Interviewer: The target is phytanoyl-CoA dioxygenase from Dietzia: MSTQHTMEERMNALFGEPVDLPTVDELVASGDLVDATGSYAAGNASDPDRQARLLFSAAAWDDLAAWDERNAAYQDVSGRIHDVVTASRFWHPLTGRCNSRMLGERTVFSLTRIPNTPRATIPRHTNATIYPAIDNGRLTLTFRLAYE

The starting minibinder is: MEEAREVLRDFVRELMEETLERKREQFGDLEYSDEELEEIEEIVVDKAVKLYELAKAGKLEPTSLPYPIPLDTLPVARQNVINRIEVSVYFQL

Structure prediction before any mutation:
């Protein structure tokens, strides 16, 4: 019988012992991430197996998605989220398939949005990043500001 | 000491089996020839090796995972590399 190591032992030899890192759920609970999944509108979004989990850093949420009702312009939070997802180009507009080149990679993209500030009325350019990952078997998209 | 490619290939094979099982439960049977599975395995293994080498060199870019843990050592980068491999398997199948 040959000596065999478990996959865990072999990976430990390759990478070292696992580090205890915060989970996505812990980061949502702490407010470091905002879970916006319920606001995502893609084709057959009612099918939970076809919806990605959508996460925003607190800074990206405040700038790209959140809207203060006292601002001079009218904006809709769910519409702002949709615009971020669309601008990322993660889903192909004609086929609905995901862009495989982005999977597991941090990608910078540009978008325009009206800034979430009291007097803003004109769309302004900004840069954001998208990071697609698998978290507990579920496709998860995380958005951050590029300069964050 | 076992070569990184050998370990990562076996790891990728395990992920492919798990992902196929999950997708078949969700969407019905997926049909792949042995040649298709070998092609997918090689694509993912090549990516896995490149990611491992970047992580070993301390050159892996930061992830969406929570700050303040930089990906400058293999133990810290481990989960990010595994996640990128899982995403690659998920999409290829």
């Amino acid at each position: 019988m040959s000596t065999q190591h478990t996959m865990e032992e072999r990976m430990n030899a390759l990478f070292g012992e696992p580090v205890d890192l915060p989970t996505v759920d812990e980061l949502v609970a702490s407010g470091d991430l905002v879970d916006a999944t319920g606001s995502y509108a893609a084709g057959n979004a009612s099918d939970p197996d076809r919806q990605a989990r959508l996460l925003f850093s607190a800074a990206a949420w405040d700038d790209l998605a959140a809207w203060d009702e006292r601002n001079a312009a009218y904006q809709d939070v769910s519409g702002r989220i949709h615009d971020v997802v669309t601008a990322s180009r993660f889903w192909h507009p004609l086929t609905g398939r995901c862009n495989s080149r982005m999977l597991g990679e941090r990608t910078v993209f540009s978008l325009t949005r009206i800034p979430n500030t009291p007097r803003a009325t004109i769309p302004r350019h900004t840069n954001a990043t998208i990071y697609p990952a698998i978290d507990n078997g579920r496709l998860t998209l995380t958005f951050r500001l590029a300069y964050e | 000491m076992e070569e990184a490619r050998e370990v990562l290939r076996d790891f990728v094979r395990e992920l492919m089996e798990e992902t196929l099982e999950r997708k078949r439960e969700q969407f019905g049977d997926l049909e792949y020839s042995d040649e298709e599975l070998e092609e997918i395995e090689e694509i993912v293994v090549d990516k896995a090796v490149k990611l491992y080498e970047l992580a070993k060199a301390g050159k892996l870019e930061p992830t969406s995972l929570p700050y303040p843990i930089p990906l400058d050592t293999l133990p810290v980068a481990r989960q990010n590399v595994i996640n990128r491999i899982e995403v690659s398997v998920y999409f290829q199948l």

Designer: Nothing here has been made or assayed, so all structures and binding effects are predictions.

Interviewer: The first candidate is V7Y+K47V+V81L. How does it fare?

Designer: It ranks far lower than the start, which remains our template. Binder V7 sat against target R10 and L14, and V81 against target F15, while K47 grazed target L103. Larger side chains may crowd the valine sites, but no reliable pose emerges to confirm that.

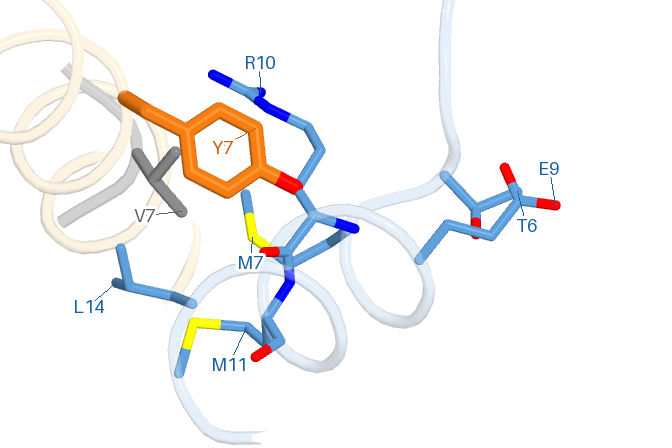
V7Y overlaid on the earlier pose near target R10 and L14, with the old side chain gray, the new orange and target residues blue. The close-ups each come from a single predicted structure, whose polar contacts are dashed; only those that persist from model to model count as bonds in the text.

Interviewer: What about E2I+Y52F+P66E?

Designer: Predicted binding is essentially unchanged, so the template stays. Binder F52 still packs against target L14 and F15 without tyrosine's backbone hydrogen bond, suggesting the ring matters more than the hydroxyl. I2 gives up a salt bridge to target R10, and E66 leaves target L27.

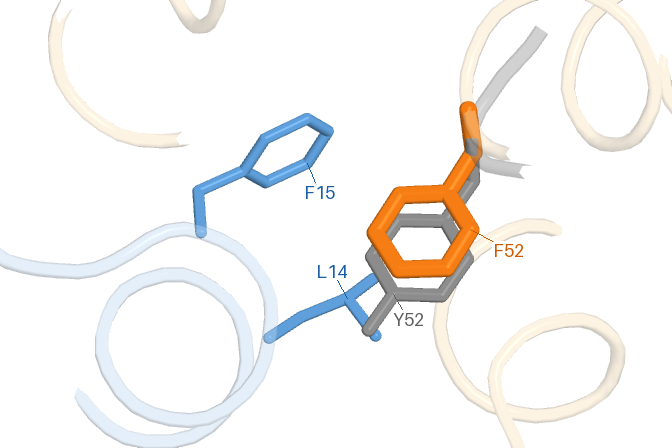
Y52F beside target L14 and F15.

Interviewer: And F11Y+Q79H+N80Y?

Designer: This is expected to help, and becomes the template. In the binder's third helix, H79 hydrogen-bonds to the target's V19 backbone and packs on L21, where glutamine had no steady contact. Y11 keeps target M7 and M11. Y80 loses a hydrogen bond to target Y131, but binder R84 gains one. Histidine is a plausible contributor, though no mutation is isolated.

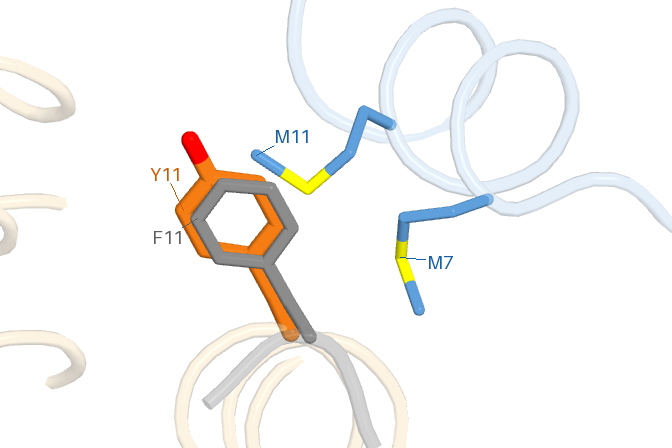
F11Y beside target M7 and M11.

Interviewer: What does Q26L+S64L+Y67T do?

Designer: It is predicted to be neutral and is not kept. In the binder's loop, position 64 swaps hydrogen bonds with target R144 for a backbone bond to target Y131. T67 retains target L27 but loses P22. Position 26 has no steady contact either way.

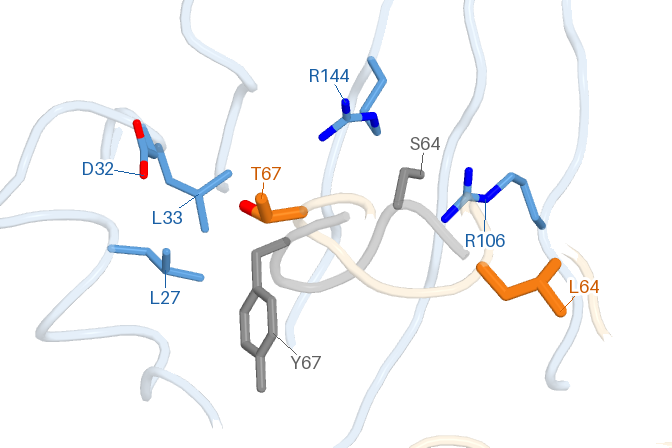
S64L and Y67T near target L27 and R144, with the old binder overlaid on the new pose.

Interviewer: How about T63R+R78Q?

Designer: Predicted binding is improved, and both mutations join the template. Binder R63 only brushes target E105 and nearby residues. Q78 keeps target F15 but sheds arginine's salt bridge to target E8 and its hydrogen bonds. Meanwhile, binder S64 gains packing on target T129 and a hydrogen bond to the I130 backbone, and P66 settles on target Y131. A better-seated loop may outweigh the losses.

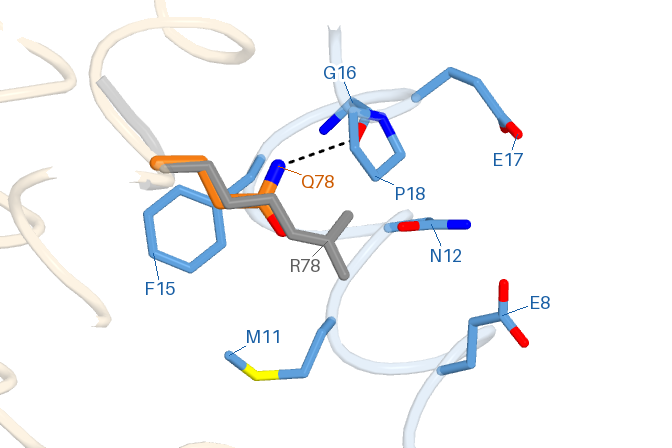
R78Q near target E8, N12 and F15.

Interviewer: And L74I+V87F?

Designer: The calculation disfavors it. Binder I74 still meets target F15. F87 reaches the target's hydrophobic F90, M102, L103 and L139 but leaves A133, and binder S64 loses its new contacts. The bulkier ring may unsettle the fit.

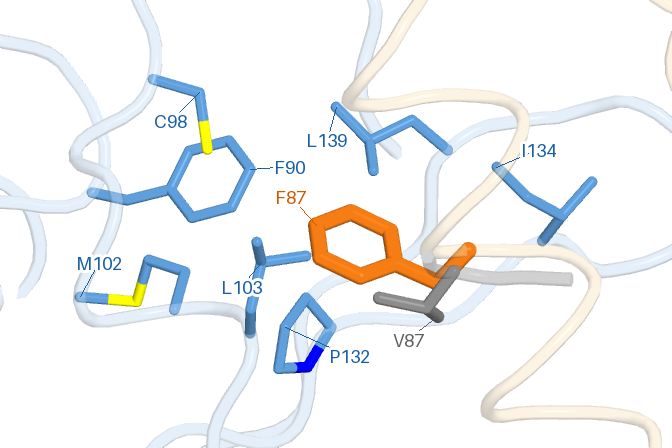
V87F among target F90, M102, L103 and L139.

Interviewer: What happens with Y67L+V76E?

Designer: Predicted binding is reduced. Binder L67 trades target P22 for L21, while E76 scarcely reaches target V19, where valine packed. A carboxylate probably suits that nonpolar spot poorly.

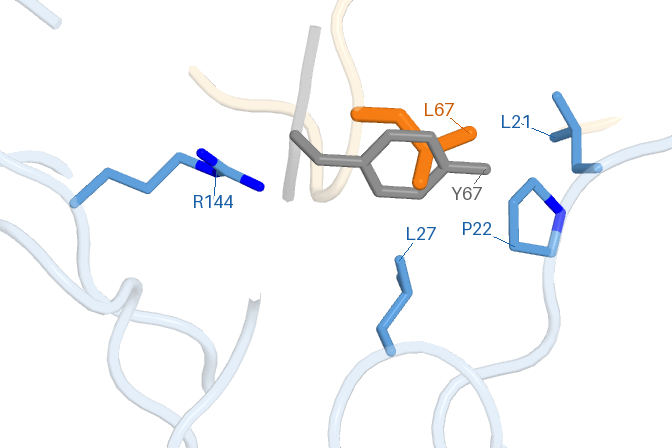
Y67L near target L21, P22 and L27.

Interviewer: Next is S64L+L65P.

Designer: That is expected to hurt. Both new residues pack on target Y131, but leucine lacks serine's hydrogen bond to target I130. S64L was tolerated in a candidate made before that bond appeared, so any cost seems to depend on context, and proline may contribute.

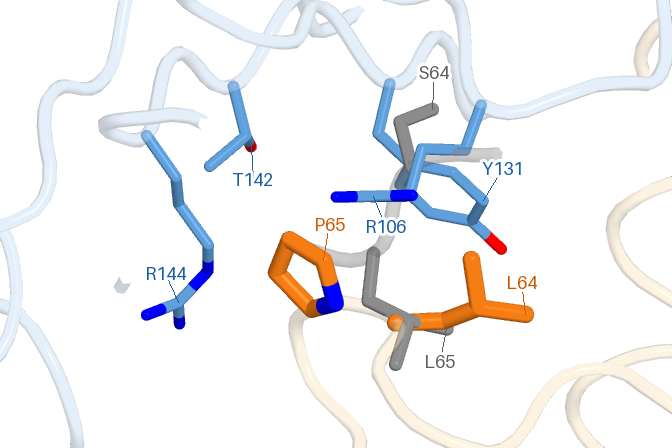
S64L and L65P near target Y131, with the old binder overlaid on the new pose.

Interviewer: Where does D10Q+S64W+E86L land?

Designer: Far lower than the template. Binder Q10, being uncharged, loses the salt bridge to target R10 and touches M7 instead. W64 replaces serine's contacts with a backbone bond to target Y131, while L86 keeps target I134. Losing two separate polar anchors could explain the drop.

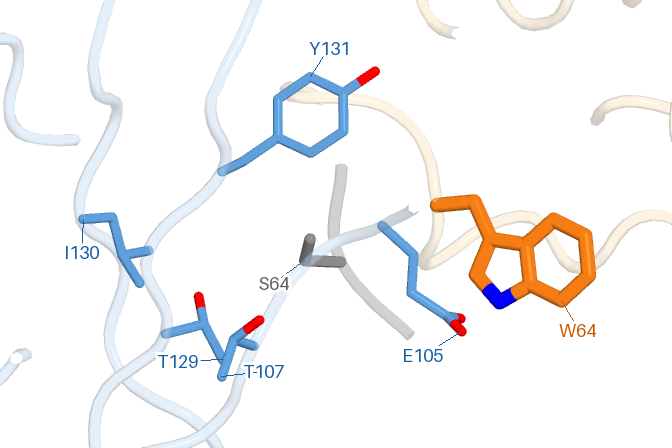
S64W near target T129, I130 and Y131.

Interviewer: And P66Y+S88E?

Designer: It is predicted to be deleterious. Binder Y66 spreads over target P22 through V24 and L27, hydrogen-bonding to the P22 backbone, but leaves Y131. Binder S64 loses target T129 and I130, so the loop may be pulled out of position. E88 only skims target L103.

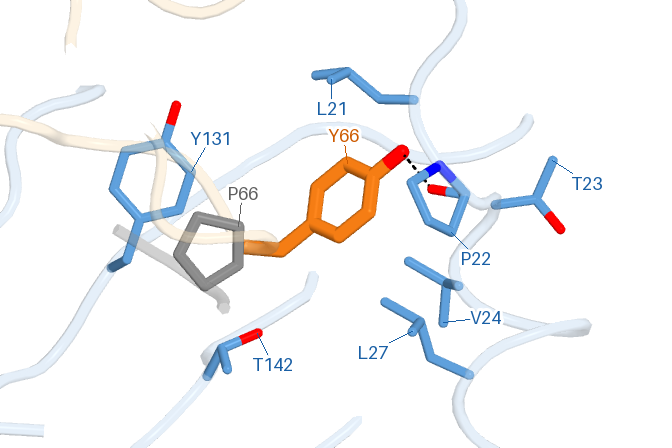
P66Y near target P22, V24, L27 and Y131.

Interviewer: What of R22G+S64D+E86G?

Designer: Predicted binding is sharply reduced. Binder D64 gains a salt bridge to target R106 but abandons T129 through Y131. The glycines give up packing on target G137 and most contact with I134, and may also weaken the binder's helices.

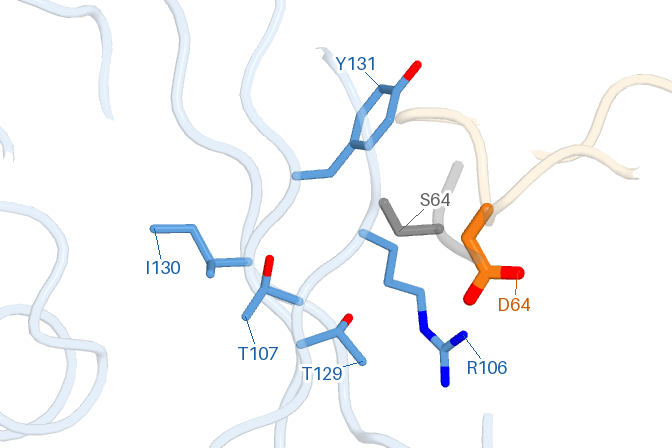
S64D near target R106 and I130.

Interviewer: How does K47R+P68S+R84H compare?

Designer: It ranks lower. Binder R47 gains a salt bridge to target E105, but S68 leaves target R144. H84 bonds to the target's L103 backbone instead of Y131 and P132, perhaps because histidine lacks arginine's reach.

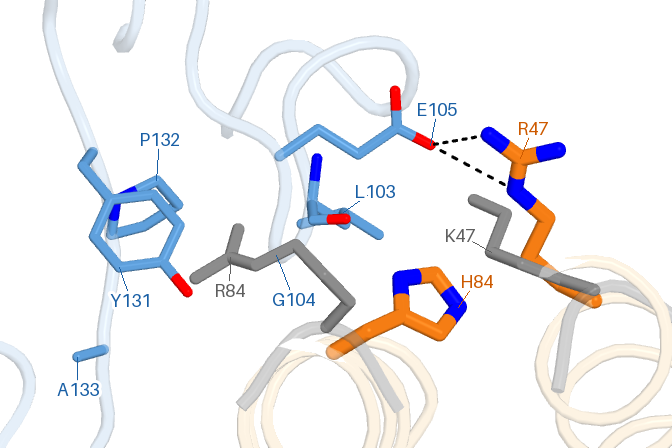
R84H and K47R near target L103, E105 and Y131.

Interviewer: And K47R+P66Y+R84Q?

Designer: It is strongly disfavored by the calculation. The bridge to target E105 returns, but binder Y66 turns toward target P22, and Q84 toward target G104. Both leave target Y131, as does binder S64, suggesting that this ring's partners matter more than the added bridge.

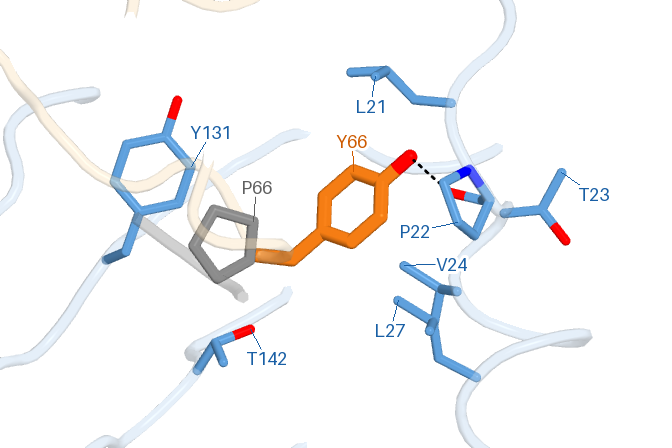
P66Y near target P22, L27 and Y131.

Interviewer: What about P66Y+Y67L?

Designer: This pair is expected to hurt. Binder L67 preserves the contacts with target P22 and L27, while Y66 leaves target Y131 and T142. Every candidate with Y66 loses binder S64's hydrogen bond, hinting that proline helps shape the loop.

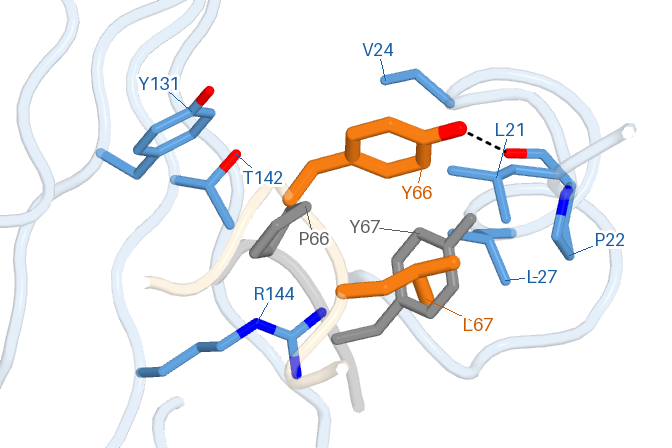
P66Y and Y67L near target P22, L27 and Y131.

Interviewer: Then L8A+L74R+V76L?

Designer: Predicted binding falls steeply. Binder A8 no longer reaches target M11 and L14, and R74 hardly contacts target F15. L76 keeps target V19 and adds L21, but that apparently cannot offset stripping two leucines from a hydrophobic patch.

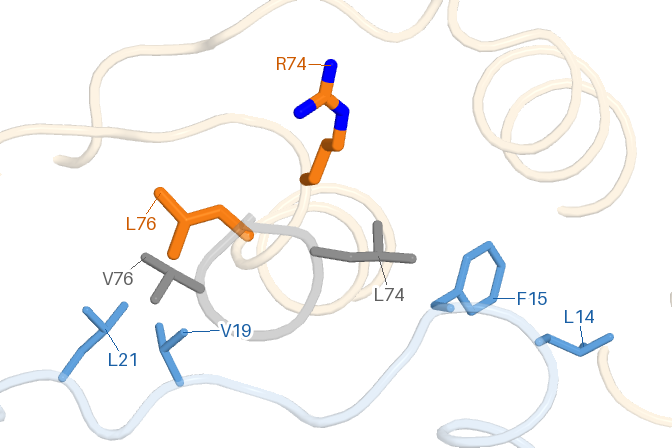
V76L and L74R near target F15, V19 and L21.

Interviewer: And A4V+F27H+L74K?

Designer: It ranks lower, and the pose shifts. Binder V4 keeps target L14, but H27 and K74 only graze target P48 and F15, respectively. More polar side chains probably cover those rings less well, though the shift blurs the cause.

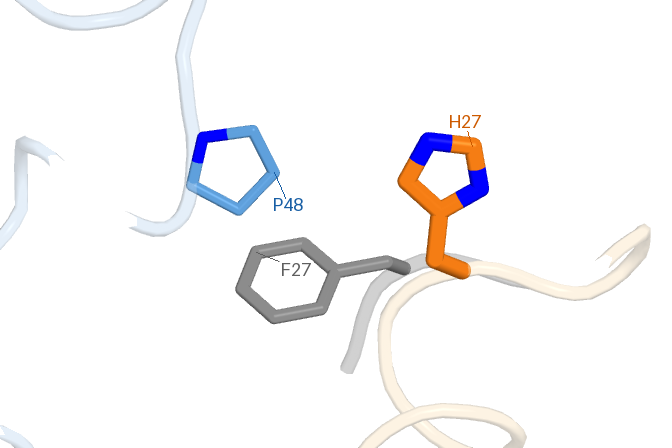
F27H beside target P48, with the old binder overlaid on the new pose.

Interviewer: What does L65P+E86Q do?

Designer: It is predicted to be deleterious. Binder Q86 keeps target I134, and P65 packs on target Y131, but neighboring S64 loses its contacts. Both candidates with P65 fare worse, possibly because proline constrains the loop unsuitably here.

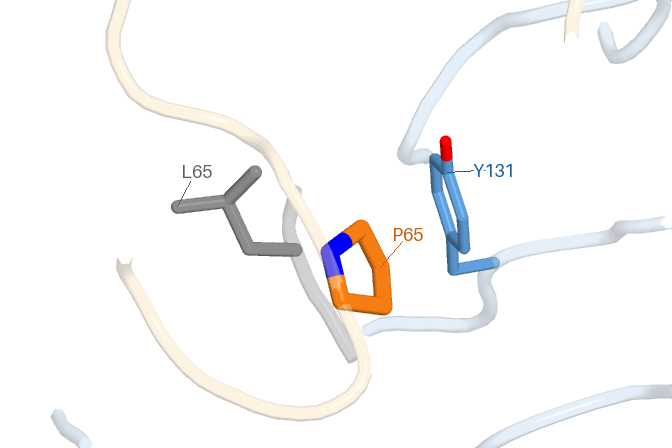
L65P beside target Y131.

Interviewer: Which design comes out best?

Designer: The one carrying F11Y+T63R+R78Q+Q79H+N80Y, which ranks far higher than the start and has a confidently predicted interface: MEEAREVLRDYVRELMEETLERKREQFGDLEYSDEELEEIEEIVVDKAVKLYELAKAGKLEPRSLPYPIPLDTLPVAQHYVINRIEVSVYFQL

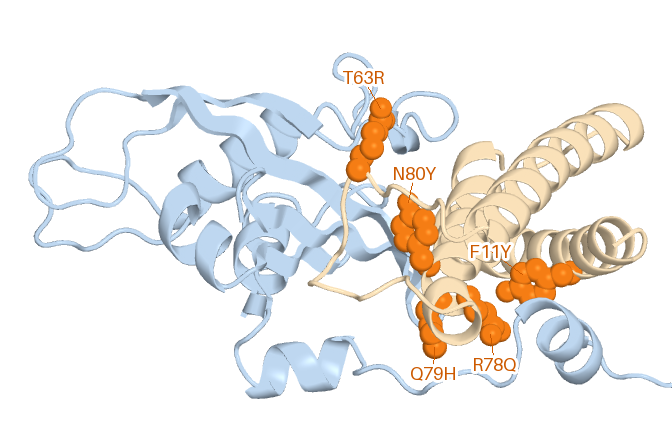
The final complex, target pale blue and binder pale orange, with side chains changed from the start as orange spheres.

Interviewer: What does this target want from a binder?

Designer: The predictions favor nonpolar cover for target M11, L14 and F15, supplied by binder V7, L8, L74, V81 and an aromatic ring at 52. Beside that patch, they favor an acidic residue at 10 facing target R10, valine at 76 against target V19, and histidine at 79 bonding to its backbone.

Around target Y131, they favor a small hydrogen-bonding serine at binder 64, proline at 66 and a long arginine at 84. A compact valine at 87 sits on target P132 and A133, with binder Y90 and F91 covering target L139.

They disfavor charges at 74 or 76, tyrosine at 66, proline at 65, and glycines at helical contact sites. New salt bridges bring no predicted gain in candidates that also lose established contacts. Since every candidate combines mutations, these preferences remain inferences.